# Tuning an antibody Fv against a molybdopterin synthase sulfur carrier subunit

The target is the molybdopterin synthase sulfur carrier subunit from Panagrolaimidae.

Target sequence (residues unprefixed below): MTFEVHILLFGSARELAGNDRIKINVKPQTTTAEIVHEISEKYPILKEIAPHCVLAVGERYRHHHERLFLESSTEIALIPPISGG

Starting Fv (H: for heavy, L: for light, each numbered sequentially): VH: QVQLQESGAELVRPGASVKLSCKASGYTFTSSYANWVKQRPGQGLEWIGNINEYYDETNYNQKFKDKATLTVDKSSNTAYIQLSSPTSEDSAVYYCTRLYKSEEYWGQGTTLTVSA VL: DIQLTQSPALMSASPGEKVTMTCSASSSIDAVYWYQQKPRSSPKPWIYLSSKLASGVPARFSGSGSGTSYSLTISSMEAEDAATYYCQQRKSAPYTFGGGTKLELK

Here is the predicted structure of the unmutated complex.
């Protein structure tokens, strides 16, 4: 089964997407890589930046390919790298 | 070149529903959001809401939830705002805006006048 | 909703003067967006992501700030800079605007 979650967007990701958040469908058990893939598929404008962003899930920064257990209330943020640095 | 062309000025009587349009050209993606902004004479700017042009997802300023209805026609790349039961409080310039590849574009504005 | 308060509401400056205006948020935000508006014209994107200049904006403009306090600065006033300036937040809907700062040429 899948359910809808919001991905909070900041900085350059927000500027590219044109909104402070987007919606994707996820499985309750998934990985950070799968979430990045779903973002890139549903919002192609984010494809180039999304792999370089850090995902924050439940207020914790997550590693690439980390296993995740999601609920519909789980907060997910896509945090782009700081430019100039 | 991205251009946003809004519909012409409108003069309506109170209560007569009105629908304003904003056509985008030079724009090849349909997954972005079209925003609507209100400006009354001598007053500041109010964000009304936005709509995703591909997924029809809407986000409304709660102040306008019962006043404005946002829609989109994907085939003509045109966004619409419909104002229900207009009053003199709805007399304003209405702007459409879009972000495309991190650039912000504004239409020229549509003046709506509601008179008895 | 996040409220933005701009200060001052009205100010004037002579050519060559440094101008600073502020935008304060009722709760912490990540960035502000500035617009310049002249009479009978649509607002023009001016500064985005707090500090980045929109296309065509003169280098005498700069933006700064963090948290709840943001500012727009003109290093040396020019006559064409007379306008009303608005700030906006986009952290969460509704994407509210400040009430504006009207900058007049003295």
């Amino acid at each position: 089964m899948t359910f809808e979650v919001h991905i909070l967007l900041f900085g350059s990701a927000r500027e590219l997407a044109g909104n402070d958040r987007i919606k994707i469908n996820v499985k309750p058990q998934t990985t950070t890589a799968e979430i990045v893939h779903e973002i890139s598929e549903k919002y192609p404008i984010l494809k180039e930046i999304a792999p370089h962003c850090v995902l924050a899930v439940g207020e914790r920064y997550r590693h690439h390919h980390e296993r995740l257990f999601l609920e519909s209330s789980t907060e997910i943020a896509l945090i782009p790298p700081i430019s100039g640095g | 070149q991205v251009q946003l062309q809004e519909s012409g000025a409108e003069l309506v009587r109170p209560g007569a529903s009105v629908k304003l349009s904003c056509k985008a050209s030079g724009y090849t993606f349909t997954s972005s959001y079209a925003n609507w902004v209100k400006q009354r004479p001598g007053q500041g700017l109010e964000w009304i809401g936005n709509i995703n042009e591909y997924y029809d997802e809407t986000n409304y300023n709660q102040k306008f939830k019962d006043k404005a209805t946002l829609t989109v026609d994907k085939s003509s790349n045109t966004a619409y705002i419909q104002l229900s039961s207009p009053t003199s409080e709805d007399s304003a310039v209405y702007y459409c805006t879009r972000l495309y590849k991190s650039e912000e574009y504004w239409g020229q504005g549509t003046t709506l006048t509601v008179s008895a | 909703d996040i409220q933005l308060t701009q200060s001052p509401a009205l100010m004037s400056a002579s050519p060559g003067e440094k101008v600073t205006m502020t935008c304060s948020a009722s709760s912490s935000i990540d960035a502000v967006y500035w617009y310049q508006q002249k009479p009978r014209s649509s607002p023009k994107p001016w500064i985005y992501l707090s500090s980045k200049l929109a296309s065509g904006v003169p280098a005498r403009f700069s933006g700064s700030g963090s948290g709840t306090s943001y500012s727009l600065t003109i290093s040396s006033m020019e006559a064409e800079d007379a306008a009303t300036y608005y700030c906006q937040q986009r952290k969460s809907a509704p994407y509210t605007f400040g009430g504006g700062t009207k900058l007049e040429l003295k």

Every structure and effect here is a computed prediction, with no binding measurements behind it.

## 1. What does L:R90D do?

L:R90, in CDR-L3, lies against R14 and forms a salt bridge with E15.

Prediction: a large loss, with no reliable binding pose. Reversing the charge probably turns attraction to E15 into repulsion.

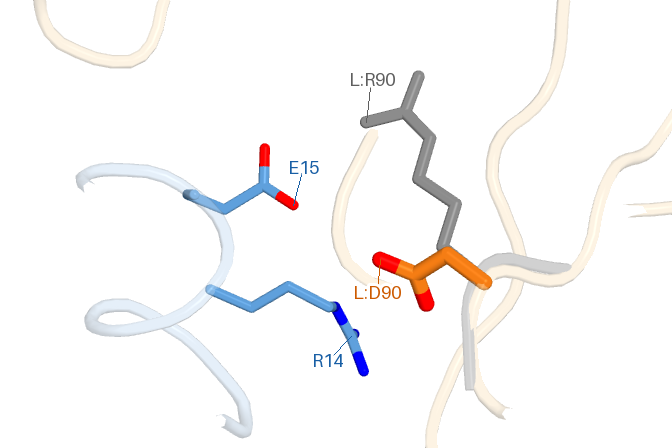
L:R90D laid onto the earlier pose near R14 and E15, with the old side chain gray, the new one orange and target residues blue. Each close-up shows one of several predicted models, with close polar atoms joined by dashes; the description keeps to bonds found in a majority of the models.

## 2. How does H:N52S + H:L99Y + L:Y33W fare?

H:N52 grazes Y43, H:L99 rests on G18, and L:Y33 hydrogen-bonds to R14 and E15.

Prediction: this candidate ranks far lower. The model cannot place it with confidence. The larger rings may crowd the target's helix around E15.

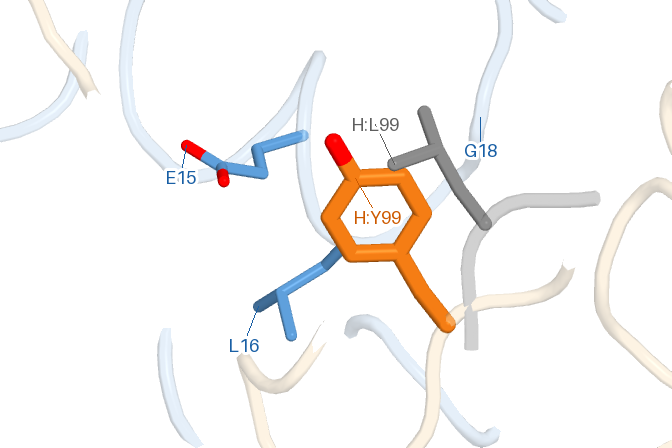
H:L99Y with E15, L16 and G18.

## 3. Does L:K52R matter?

L:K52, in CDR-L2, has no consistent contact with the target.

Prediction: no real change. The arginine keeps the charge and only brushes S83, so the starting design stays.

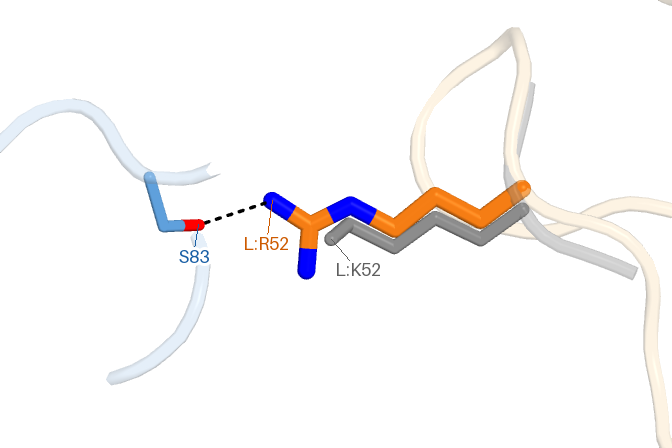
L:K52R with S83.

## 4. What about H:Y33T + H:Y55H + L:Y48L?

H:Y33 packs against N19. H:Y55 leans on K42 and Y43, hydrogen-bonding to the K42 backbone. Framework residue L:Y48 skims E15.

Prediction: a poorer predicted binder. H:T33 bonds to the A17 backbone, but H:H55 keeps only Y43 and L:L48 loses touch. Smaller side chains may cover too little surface.

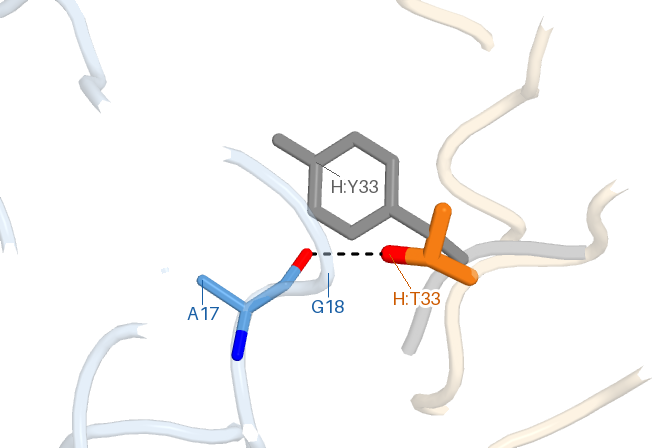
H:Y33T with A17 and G18, the old binder laid onto the new pose.

## 5. What comes of H:S31T?

H:S31, in CDR-H1, makes no lasting target contact.

Prediction: a gain, making this the best design so far. Threonine settles against Y43, probably because its extra methyl group suits the aromatic surface.

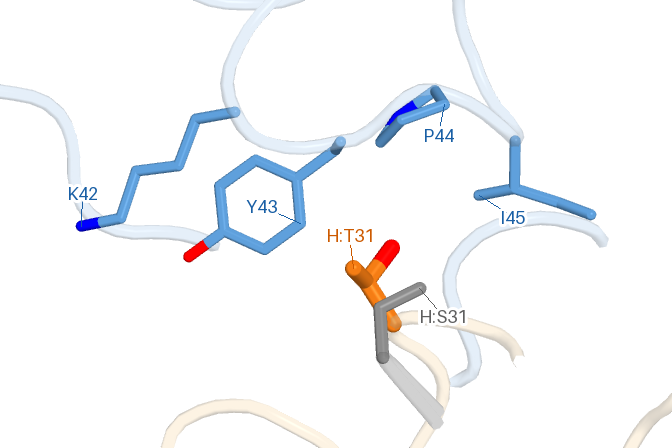
H:S31T with K42, Y43, P44 and I45.

## 6. How does H:L99N + H:S102L + L:Y48M compare?

In CDR-H3, H:L99 packs against E15 and G18, while H:S102 just reaches E15 and L16. L:Y48 grazes E15.

Prediction: the candidate ranks higher, and all three replacements carry forward. H:N99 hydrogen-bonds to the E15 backbone, H:L102 covers S12 and L16, and L:M48 remains peripheral. Nearby, H:Y33 gains a backbone-to-backbone bond with A17. Matching an amide to exposed backbone and one leucine to another plausibly helps, though no replacement is tested alone.

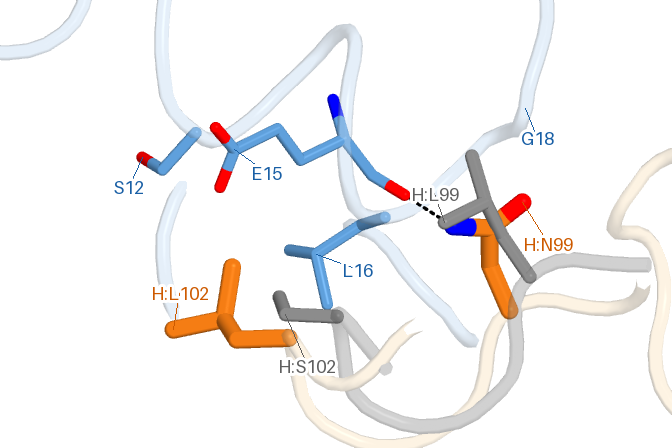
H:L99N + H:S102L with S12, E15, L16 and G18.

## 7. What does L:K52R do in this setting?

L:K52 still has no regular partner on the target.

Prediction: essentially a tie, so lysine stays. Arginine forms a salt bridge with E15, but H:N99 loses its bond to that residue's backbone. The two effects may cancel.

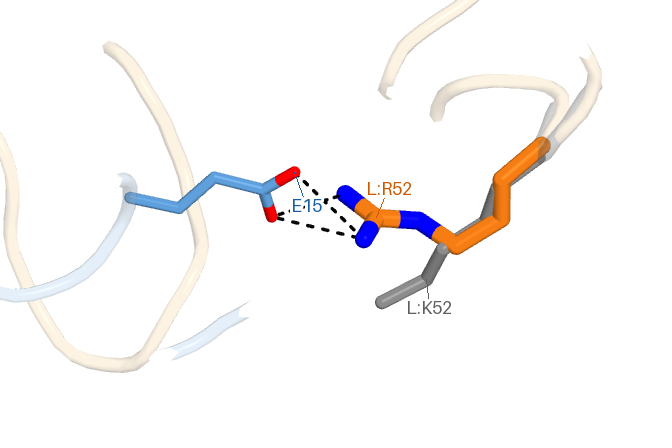
L:K52R with E15.

## 8. Where does H:Y33F + H:Y55N + L:Y95P land?

H:Y33 holds A17 and N19, and H:Y55 holds K42 and Y43. L:Y95, in CDR-L3, hydrogen-bonds to N19 and D20.

Prediction: far below the best design so far. H:F33 packs on A17, N19 and Y43 without the backbone bond, H:N55 keeps only its K42 bond, and L:P95 falls out of contact. A weakened hold on the G18–D20 loop is a likely contributor.

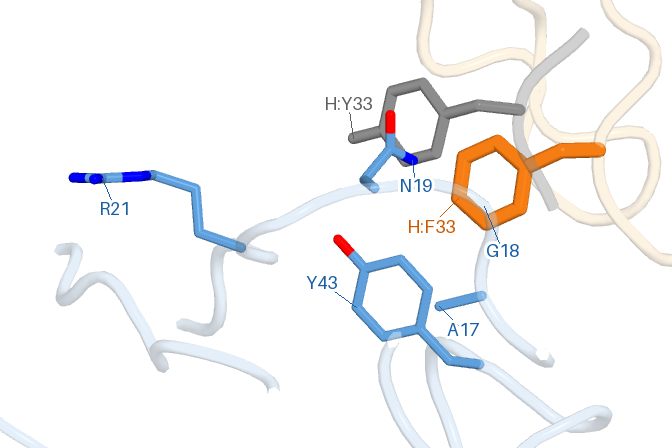
H:Y33F with A17, G18, N19, R21 and Y43.

## 9. What happens with H:T31S?

H:T31 now sits against both Y43 and P44.

Prediction: going back to serine is expected to hurt. It keeps Y43 and bonds to the I45 backbone, but gives up P44. This patch seems to value the methyl group above an added hydrogen bond.

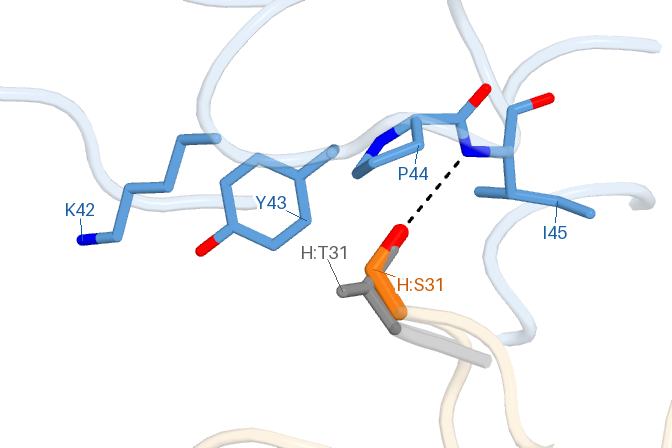
H:T31S with K42, Y43, P44 and I45.

## 10. How about H:T31V + H:Y33N + H:N52Y?

H:T31 touches Y43 and P44, H:Y33 engages A17 and N19, and H:N52 skims Y43.

Prediction: a much poorer predicted binder. H:Y52 packs against Y43, but H:V31 merely brushes I45, and H:N33 trades its contacts for the G18 backbone. The H:E57 salt bridge to K23 also goes. The new tyrosine may displace its neighbours.

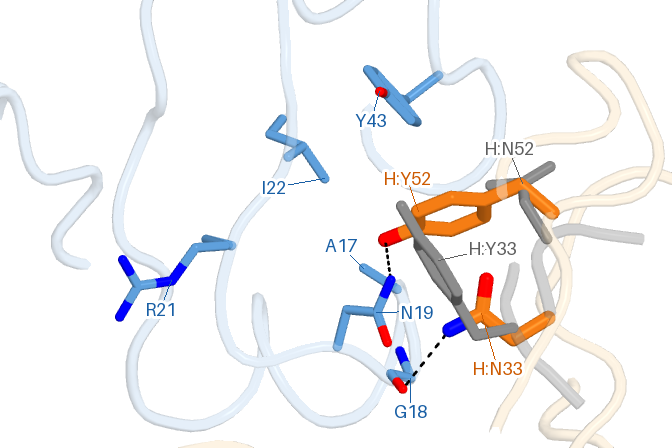
H:Y33N + H:N52Y with A17, G18, N19, R21, I22 and Y43.

## 11. Does H:E57D make a difference?

H:E57, in CDR-H2, forms a salt bridge with K23.

Prediction: it ranks about level and is not kept. Aspartate preserves the bridge and packs against K23, suggesting that either acid can reach.

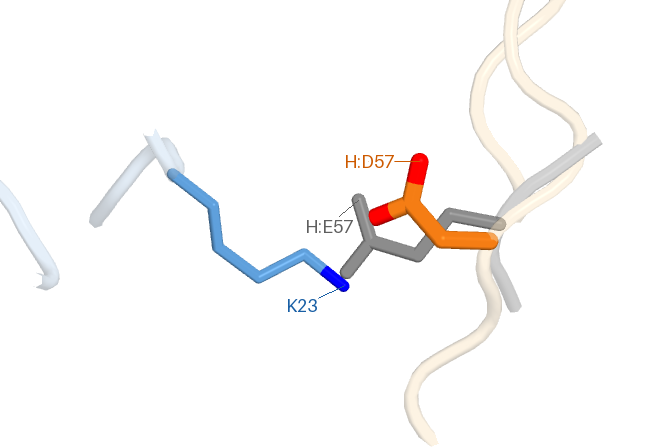
H:E57D with K23.

## 12. What follows from H:E57D + L:Y33R + L:K52R?

H:E57 pairs with K23, and L:K52 is free. L:Y33, in CDR-L1, hydrogen-bonds to R14 and lies across R14 and E15.

Prediction: a better predicted binder, which becomes the best design so far. L:R33 forms a salt bridge with E15, H:D57 keeps K23, and L:R52 makes no stable contact. Since the other replacements are each neutral alone, the new charge pair is the likeliest cause, although a joint effect remains possible.

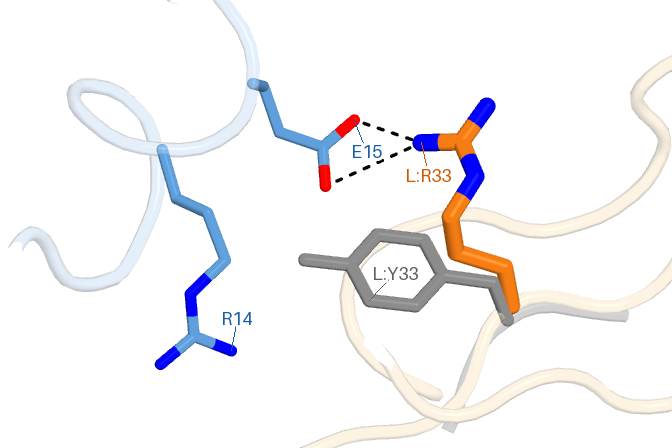
L:Y33R with R14 and E15.

## 13. How does H:Y55Q + H:L102F + L:Y95D perform?

H:Y55 engages K42 and Y43, H:L102 covers S12 and L16, and L:Y95 bonds to N19 and D20.

Prediction: it ranks worse. H:Q55 and H:F102 retain the old contacts, but L:D95 disengages and the H:D57 bridge to K23 disappears. An acid near D20 may be repelled.

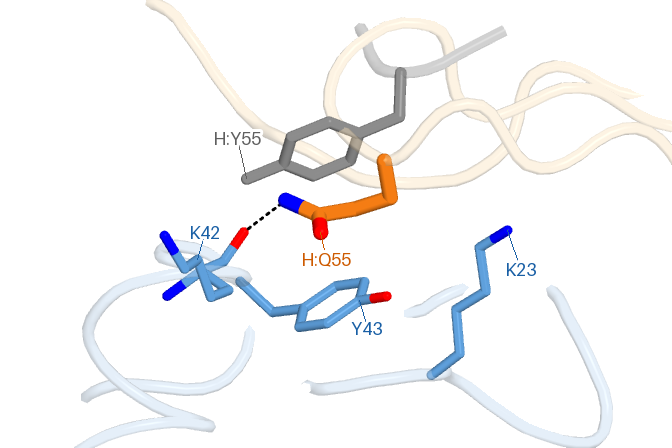
H:Y55Q with K23, K42 and Y43.

## 14. What is the effect of H:N50K + L:M48Y + L:R90K?

H:N50, in CDR-H2, hydrogen-bonds to N19. L:M48 grazes E15, and L:R90 now only brushes R14 and D20.

Prediction: a steep loss, leaving no trustworthy pose. A long, charged lysine may fit badly where asparagine meets N19, but there are no contacts to confirm this.

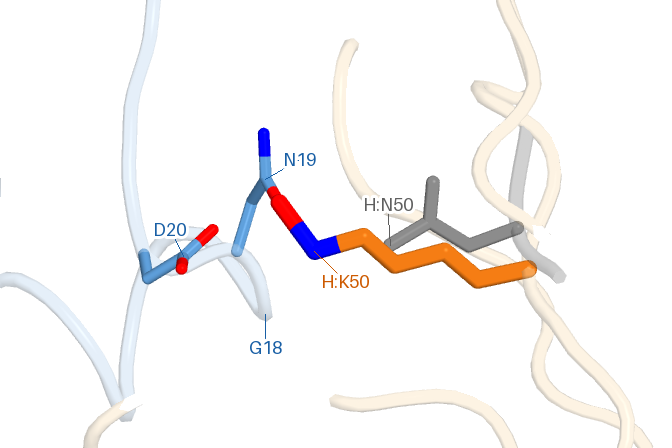
H:N50K with G18, N19 and D20.

## 15. What does H:T31V + H:L102E + L:D30Y bring?

H:T31 rests on Y43 and P44, and H:L102 on S12 and L16. L:D30, in CDR-L1, forms a salt bridge with R14.

Prediction: the combination is expected to hurt badly. The pose shifts: H:V31 meets K42 and Y43, H:E102 leaves its patch, and L:Y30 lies over G11, R14 and E15. Losing a charge pair while putting an acid by L16 could explain the move.

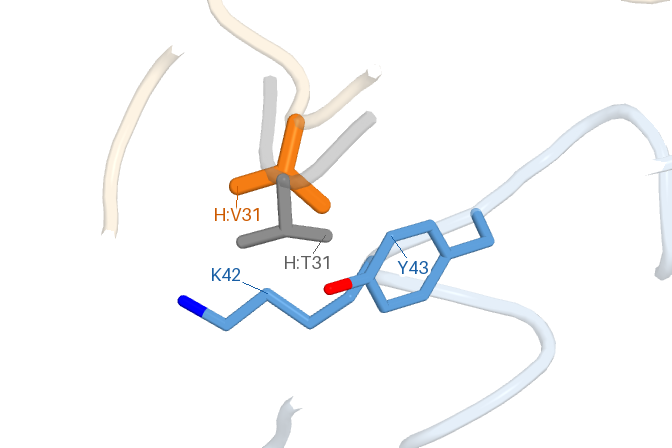
H:T31V with K42 and Y43, the old binder laid onto the new pose.

## 16. How does H:T31F + H:N35L + L:L49H rank?

H:T31 contacts Y43 and P44, H:N35 bonds to the G18 backbone, and L:L49 packs against G11 and E15.

Prediction: much lower. Each new side chain touches the same partners, but H:L35 cannot make the hydrogen bond, and H:L102 slips off S12. Leaving polar backbone unpaired may be costly, though the contacts only partly explain so large a drop.

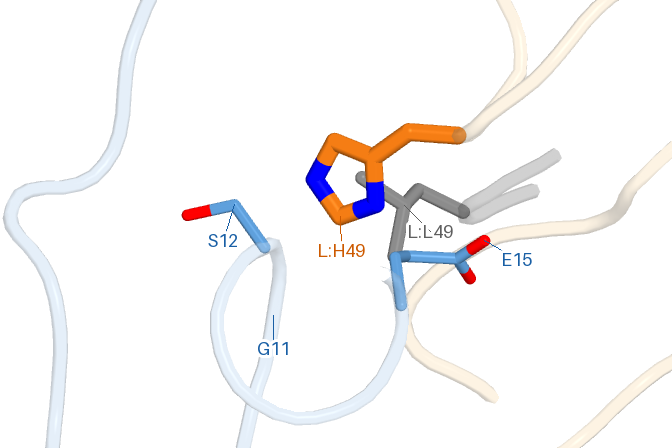
L:L49H with G11, S12 and E15.

## What this target wants

Candidate 12 is the best overall, ranking far higher than the start with a confidently predicted interface. It carries H:S31T + H:E57D + H:L99N + H:S102L + L:Y33R + L:Y48M + L:K52R.

Final sequence: VH: QVQLQESGAELVRPGASVKLSCKASGYTFTTSYANWVKQRPGQGLEWIGNINEYYDDTNYNQKFKDKATLTVDKSSNTAYIQLSSPTSEDSAVYYCTRNYKLEEYWGQGTTLTVSA VL: DIQLTQSPALMSASPGEKVTMTCSASSSIDAVRWYQQKPRSSPKPWIMLSSRLASGVPARFSGSGSGTSYSLTISSMEAEDAATYYCQQRKSAPYTFGGGTKLELK

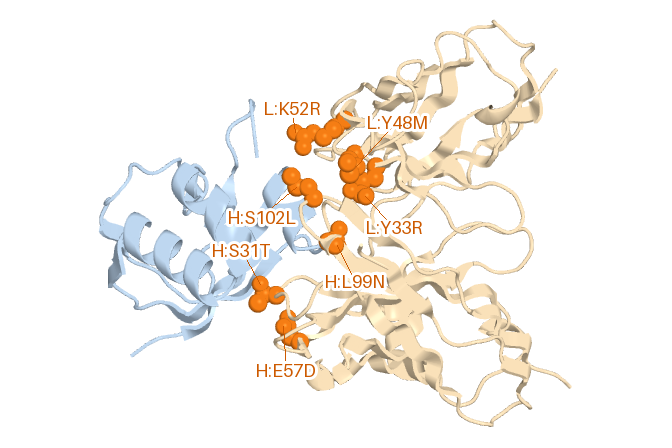
The whole final complex, with the target pale blue, the binder pale orange and side chains that differ from the start as orange spheres.

The predictions favor complementary charges: L:D30 facing R14, L:R33 facing E15, and either acid at H:57 facing K23. They favor threonine at H:31 and tyrosine at H:55 on the K42–P44 patch, with leucines at H:102 and L:49 against the helix around E15.

Along E15–D20, they favor hydrogen-bonding partners: asparagines at H:35, H:50 and H:99, the backbone of H:Y33, and tyrosine at L:95.

The clearest things to avoid are an acid at L:90 and serine at H:31. Replacing H:Y33, H:Y55 or L:Y95, or adding charge at H:50 or H:102, also accompanies predicted losses, though only in combinations that leave each replacement's share uncertain.